Q: The target is the IIA component of the N,N'-diacetylchitobiose-specific phosphotransferase system: MEDLETIIMELLVNAGSARSSALTALQLARKGDFAAAEQAMAESHEFVKHAHKIQTQLIGLDEGSGKLPVNLITVHSQDHLMNAMVIQDLATDMIELYRRIPQ

The starting binder is a nanobody: EVQLLESGGGLVQPGGSLRLSCAASGFVFSNFPMYWVRQAPGKGPEWVSTILDNPSFTYYADSVKGRFTISRDNSKNTLYLQMNSLRAEDTAVYYCAKAGPDPSGTVKEYRGQGTLVTVSS

The two are predicted to dock like this:
């Protein structure tokens, strides 16, 4: 259904944006701009928060009975969300490492 | 600030082709997914196509699959939509878009002013 494809596309876009913002935060921390790095991480968390709302919509459409078609794009969208969350966790620790490096 | 400027629209006959461009600024273009949305007269917005930061990952609405191709040139901060085999139902204002945070702490759609595509004999 077109509504399902739109929901999956929103999930992909928000998950990808979350990953991208976390990687941006790392780049900023590497350059010593920790205030901007924290802002980019905050933006990354907002993207994940929105992606989780979209994921809840998908669970509702599936009704726990498998009504949703399982295809590559559906699985792929979930992988992007999981990857963004892992990247967030790693980026948080790596930014702390950069804070400890002398100028 | 995020700025998106679409161009390349116009009048074309059915079966014809157009290439839309979107110039992007105010964010690190190469890091973000981008997408196209269209709005036909009297209708709500319709998602058309998405491309991720990795340009090998492209996605299309069923209504345009096989006819439209999304692409990006990260060195020029430009998003493209190649539209082939155009039909009257493709008539719409086409917007390039991205998701981004808003001041209220949620996510919103940022899009440009759009470019009009008219498919008519």

How does it sit on the target?

A: It lies against a helical surface. In CDR1, Asn31, Phe32, Pro33 and Tyr35 cover the target's stretch from Val13 to Thr24. In CDR2, Asp53 forms a salt bridge with target Arg19, while Leu52, Phe57 and Tyr59 meet the patch around target His76 and His80. CDR3 rests Pro101 and Val107 against target Phe47. Numbering is sequential along each chain, with no antibody scheme. Every structure and binding outcome here is computed, not measured.

Q: What happens in the first trial, Phe57 to Glu?

A: The modelled interface improves, and the edit is kept. The phenyl ring only leans on target His76, whereas glutamate hydrogen bonds to it. This histidine-bearing patch seems to suit a polar partner.

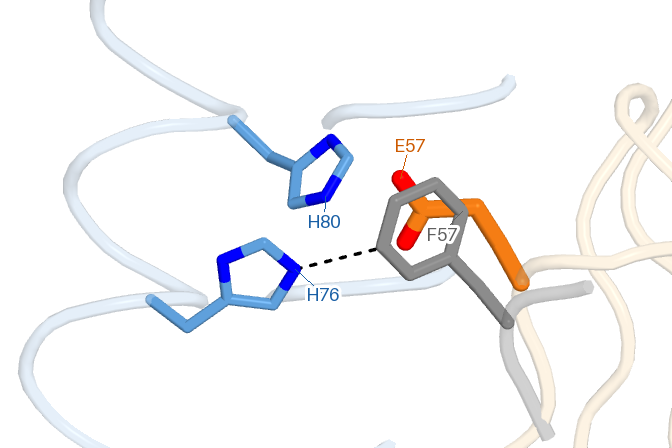
Phe57 to Glu beside target His76 and His80, with the old side chain in gray, the new one in orange and target residues in blue. Only one of the repeated predictions is pictured each time, with dashes for its possible hydrogen bonds; the discussion ignores those that don't recur across predictions.

Q: With Glu57 in place, what about Leu52 to Phe and Val107 to Ile?

A: Predicted affinity is higher, so both carry forward. Phe52 keeps leucine's contact with target His80 and also reaches Leu12 and Gly16. Ile107 meets target Glu46, Phe47 and His50, as valine does in the preceding design. Elsewhere, binder Asn31 gains a hydrogen bond to target Gln27, and Tyr59 leaves target Ile73. Larger hydrophobic groups probably fill the space better, though neither edit is tested alone.

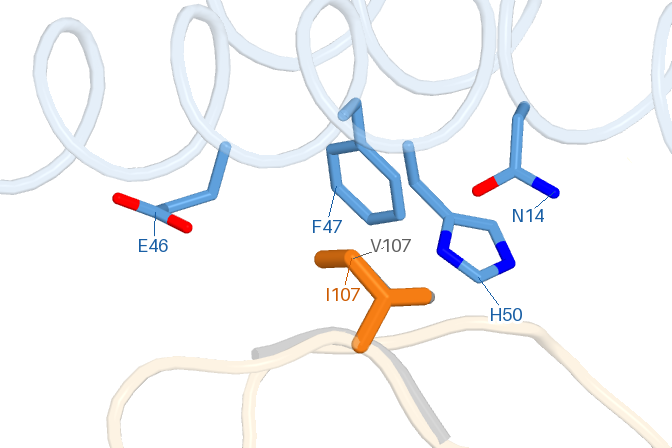
Val107 to Ile among target Asn14, Glu46, Phe47 and His50.

Q: How does Pro33 to Ser fare?

A: It is computed to be strongly unfavorable and is dropped. Proline nestles against target Gly16 and Ser17. With serine, the binder has no reliable placement, so there are no new contacts to interpret. The ring may both fit the flat spot that glycine leaves on the helix and hold CDR1 in shape.

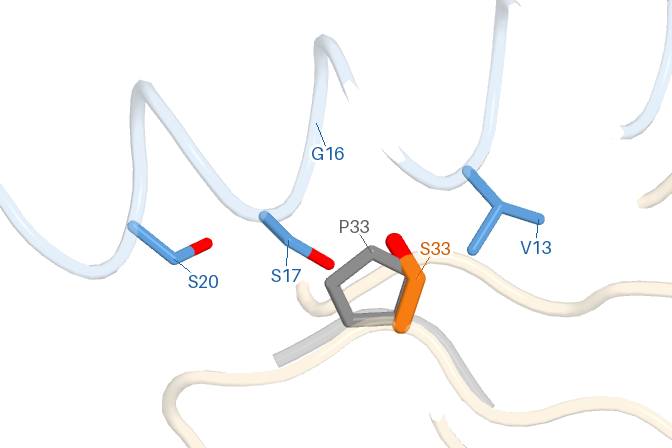
Pro33 to Ser near target Val13, Gly16, Ser17 and Ser20.

Q: And Glu57 to Ser together with Pro101 to Leu?

A: This variant is predicted to bind more weakly than the best design so far, which stands. There, Glu57 hydrogen bonds to target His76 and His80, while the shorter serine only grazes His76. Leu101 keeps target Glu43 but trades Phe47 for Glu46. Either loss could matter, and binder Tyr59 regaining target Ile73 does not compensate.

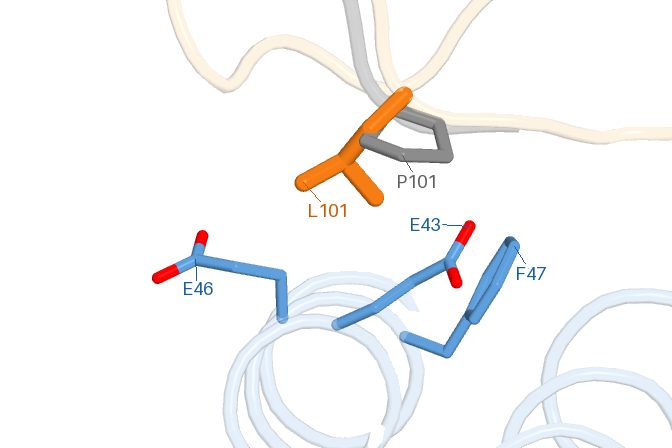
Pro101 to Leu beside target Glu43, Glu46 and Phe47.

Q: What comes of Pro33 to Leu with Asp53 to Tyr?

A: The modelled interface deteriorates sharply, and neither is kept. Leu33 touches target Val13 and Gly16, but both it and binder Phe32 lose Ser17. Tyr53 lies along target Arg19 and hydrogen bonds to it, yet cannot supply aspartate's salt bridge. The serine trial makes proline's removal a plausible cause, although the lost charge pair may contribute.

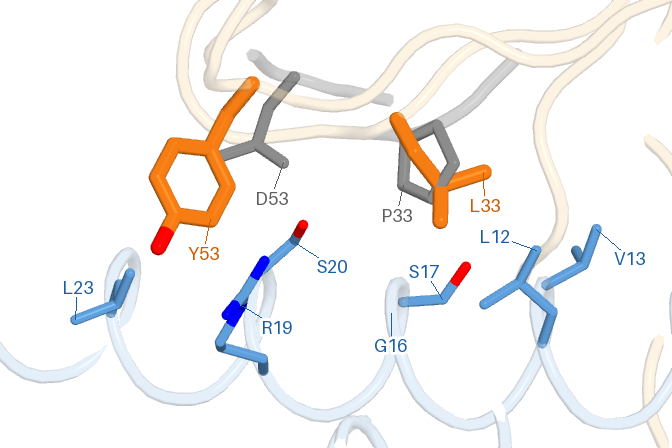
Pro33 to Leu and Asp53 to Tyr, with target residues including Val13, Gly16, Ser17 and Arg19.

Q: What about Asn31 to Leu plus Ala99 to Leu?

A: Predicted affinity is about the same, so the pair is not adopted. Leu31 exchanges hydrogen bonds to target Thr24 and Gln27 for nonpolar contact with Leu23. Leu99 presses against target Val13, Asn14 and Phe47, which alanine only skims. However, binder Phe52 loses target Gly16 and Pro101 loses target Phe47, so gains and losses may cancel.

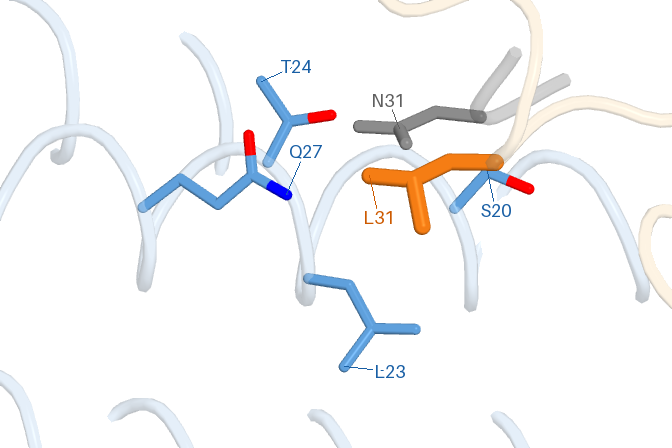
Asn31 to Leu near target Ser20, Leu23, Thr24 and Gln27.

Q: And Asn31 to Leu by itself?

A: It is computed to be roughly neutral, and Asn31 stays. The backbone hydrogen bond to target Ser20 survives, while leucine lies against Ser20, Leu23 and Thr24. Binder Phe52 again loses target Gly16, and Glu57 sits more snugly on target His76. Nonpolar contact appears to be an even trade for asparagine's side-chain hydrogen bonds.

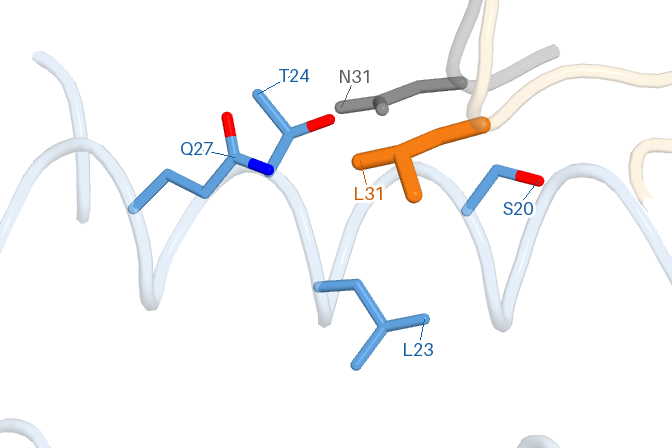
The lone Asn31 to Leu edit, with target Ser20, Leu23, Thr24 and Gln27.

Q: How do Phe32 to Trp and Pro101 to Ile do together?

A: Predicted affinity is lower, and both are set aside. Trp32 adds target Ser21 and Phe47 to phenylalanine's Ser17 and Ser20. Ile101 adds target Glu46, which binder Ile107 loses. Since contacts mostly increase, they do not explain the result.

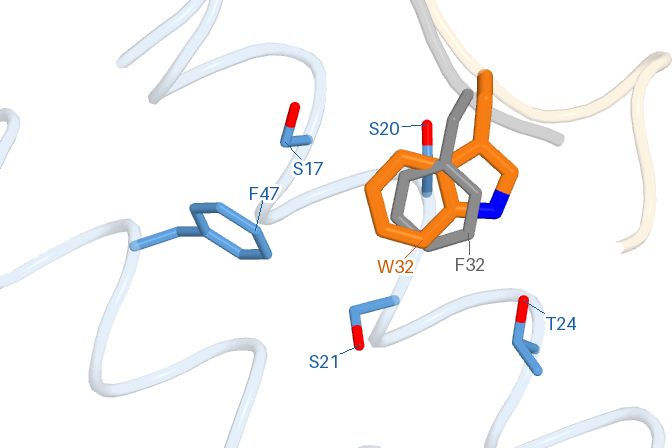
Phe32 to Trp among target Ser17, Ser20, Ser21, Thr24 and Phe47.

Q: What do Pro103 to Gly and Ser104 to Gly do?

A: The modelled interface is essentially unchanged, and the best design so far remains. Neither CDR3 position holds a lasting contact with the target, before or after. Glycine generally loosens a loop, but no effect of that is evident here.

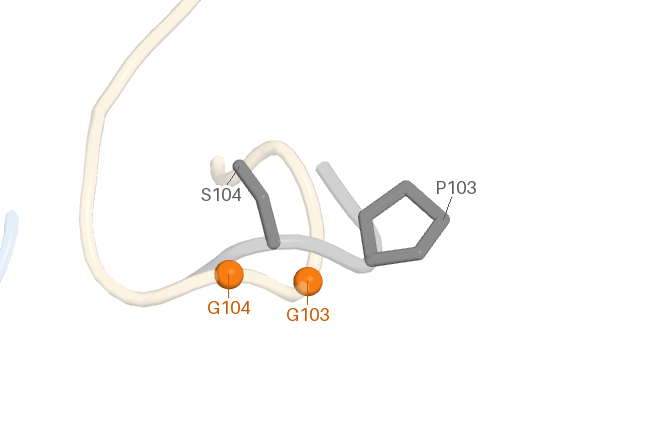
Pro103 to Gly and Ser104 to Gly, with no target residue near enough to draw.

Q: What about Ala99 to Phe with Pro101 to Tyr?

A: The variant is predicted to bind about as tightly and is not carried forward. Where alanine makes only faint contact, Phe99 spreads over target Glu10, Val13, Asn14 and Phe47. Tyr101 meets target Glu43 and Glu46 but gives up Phe47. Position 99 may be making up for what position 101 releases.

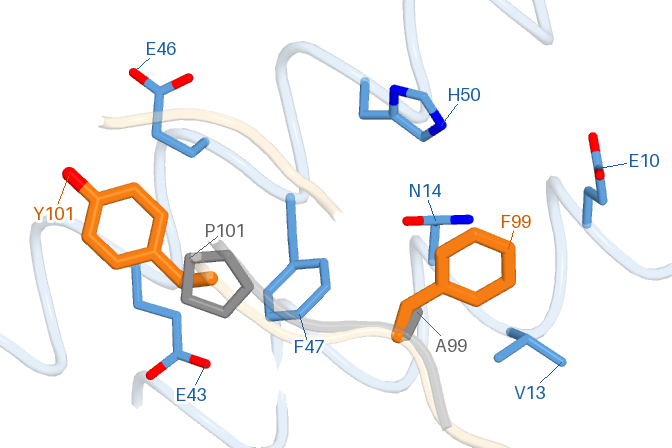
Ala99 to Phe and Pro101 to Tyr, with target residues including Glu10, Val13, Asn14, Glu43, Glu46 and Phe47.

Q: How does Asn31 to Ser compare?

A: Predicted affinity holds level, and the edit is left out. Serine loses the hydrogen bonds to target Thr24 and Gln27 but retains the backbone bond to Ser20, while binder Thr50 picks up target Val13. As with leucine, this suggests that asparagine's side-chain bonds are dispensable.

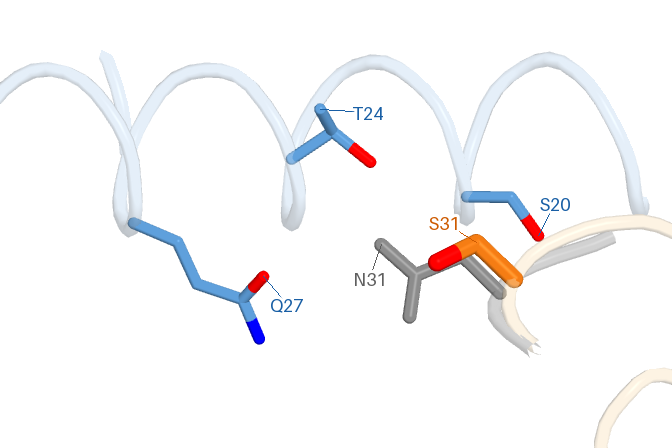
Asn31 to Ser beside target Ser20, Thr24 and Gln27.

Q: And Asn31 to Leu combined with Pro101 to Val?

A: This design is predicted to bind more tightly and becomes the best design so far. Leu31 again swaps side-chain hydrogen bonds for target Leu23. Val101 keeps proline's contacts with target Glu43 and Phe47 and adds Glu46. Binder Ala99 settles against target Phe47 and Glu57 against His76, although Phe52 loses target Gly16 and Tyr59 loses target His76. Because Leu31 alone is neutral, valine likely makes the difference, at least in this pairing. Its compact branched shape may suit the space beside target Phe47.

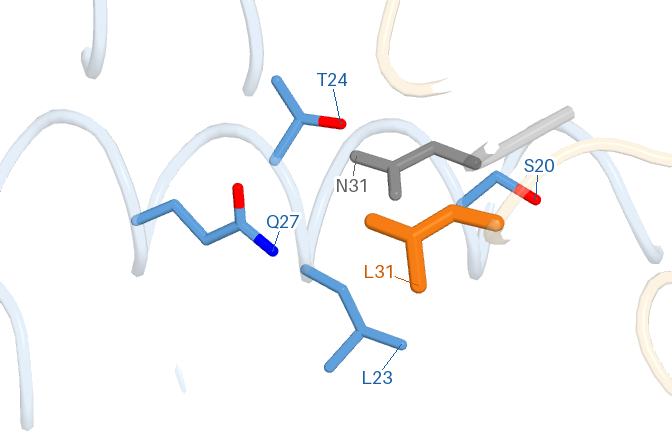
Asn31 to Leu facing target Ser20, Leu23, Thr24 and Gln27.

Q: From there, what happens with Tyr59 to Arg and Gly105 to Ala?

A: The modelled interface deteriorates, so neither stays. Arg59 still reaches target Met9 and Ile73 but loses Leu12, while Ala105 firms up glycine's faint contact with target Glu46. A charged group probably suits that hydrophobic patch less than an aromatic ring does, though the alanine could share the blame.

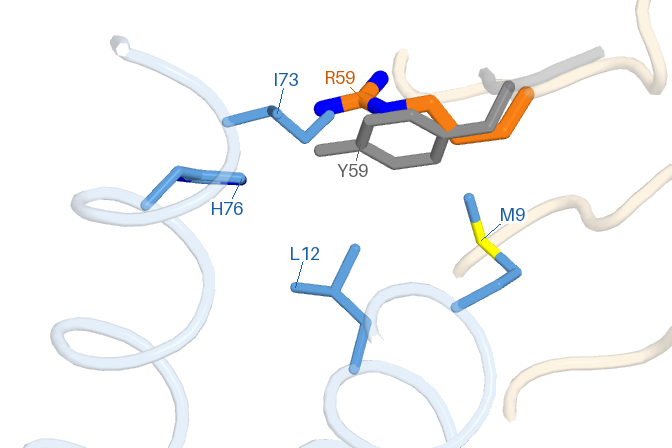
Tyr59 to Arg among target Met9, Leu12, Ile73 and His76.

Q: What about Tyr35 to Met and Val101 to Arg?

A: The pair is computed to be unfavorable and is discarded. Met35 touches target Val13 just as tyrosine does. Arg101 retains only target Glu43, losing Glu46 and Phe47, and forms no salt bridge despite the nearby acids. That lost packing is a likely cause, but the edits are not separated.

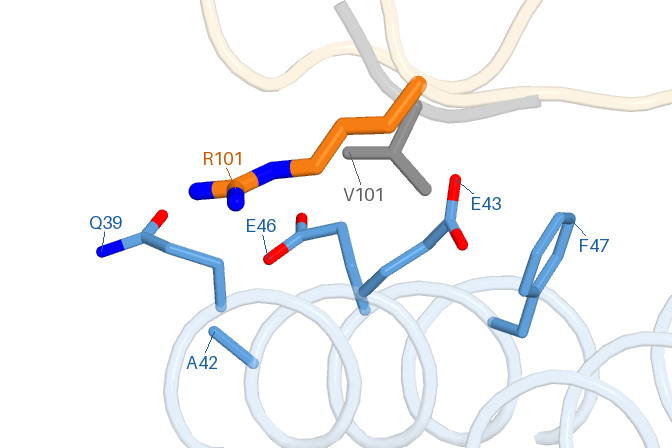
Val101 to Arg near target Gln39, Ala42, Glu43, Glu46 and Phe47.

Q: What does Thr106 to Glu do?

A: Predicted affinity is effectively the same, and threonine stays. Neither side chain engages the target consistently, so the added charge presumably has little to act on.

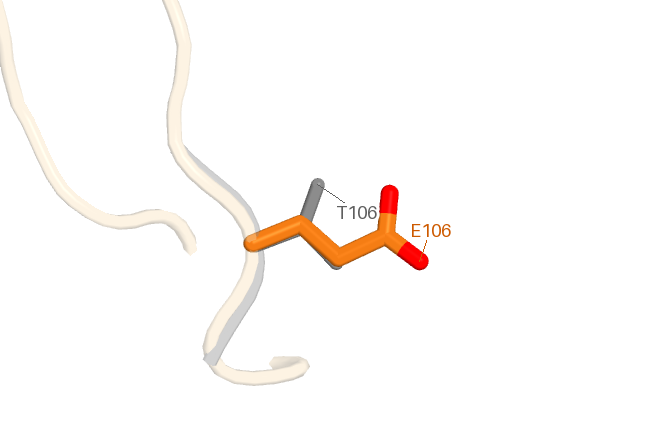
Thr106 to Glu, with no target residue close enough to show.

Q: And Val101 to Leu with Ile107 to Val?

A: Together they give a design predicted to bind more weakly, and they are not kept. Leu101 meets the same target residues as valine, namely Glu43, Glu46 and Phe47. Val107 holds target Phe47 and His50 but loses Glu46. Shorter reach at 107, a poorer fit at 101, or both could be responsible.

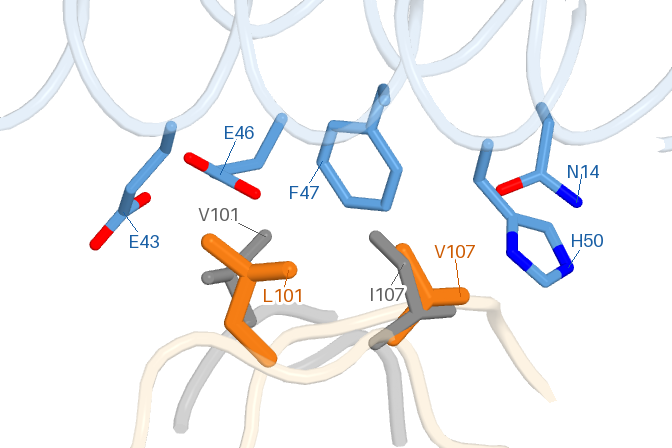
Ile107 to Val and Val101 to Leu, with target Asn14, Glu43, Glu46, Phe47 and His50.

Q: Which design ranks highest overall?

A: The one carrying Asn31 to Leu, Leu52 to Phe, Phe57 to Glu, Pro101 to Val and Val107 to Ile. Its predicted affinity is far higher than the starting design's, and its interface is modelled with confidence. Its sequence is: EVQLLESGGGLVQPGGSLRLSCAASGFVFSLFPMYWVRQAPGKGPEWVSTIFDNPSETYYADSVKGRFTISRDNSKNTLYLQMNSLRAEDTAVYYCAKAGVDPSGTIKEYRGQGTLVTVSS

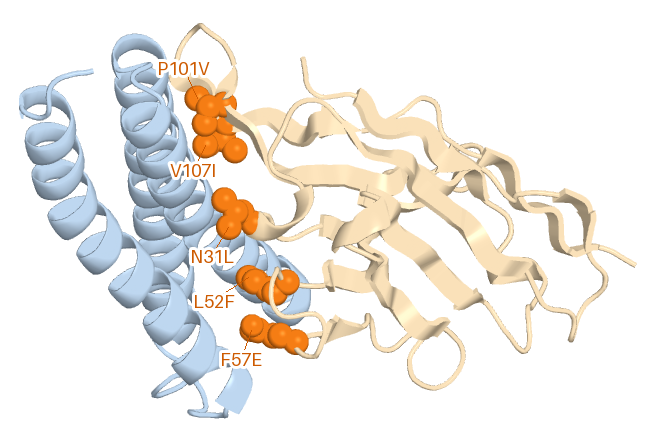
The whole final complex, with the target in pale blue, the binder in pale orange and side chains that differ from the start as orange spheres.

Q: What does this target want from a binder?

A: The predictions favor hydrophobic packing along its helices, with acidic partners for its arginine and histidine sites. The clearest evidence, from single edits, supports binder Pro33 against target Gly16 and Glu57 hydrogen bonding to target His76 and His80. Paired edits, with less certainty, support Asp53 opposite target Arg19 and aromatic rings at binder positions 52 and 59 around target Leu12.

Around target Phe47, the favored combination is a compact valine at binder position 101 with isoleucine at 107. Position 31 accepts asparagine, serine or leucine, each keeping the backbone bond to target Ser20. Positions 103, 104 and 106 make no lasting contact and tolerate the edits tried.

Above all, the predictions argue against replacing Pro33. They also discourage removing the acids at 53 and 57, placing arginine at 59 or 101, and adding bulk at 32 or 101 just to touch more of the target, though each of those changes comes paired with another edit.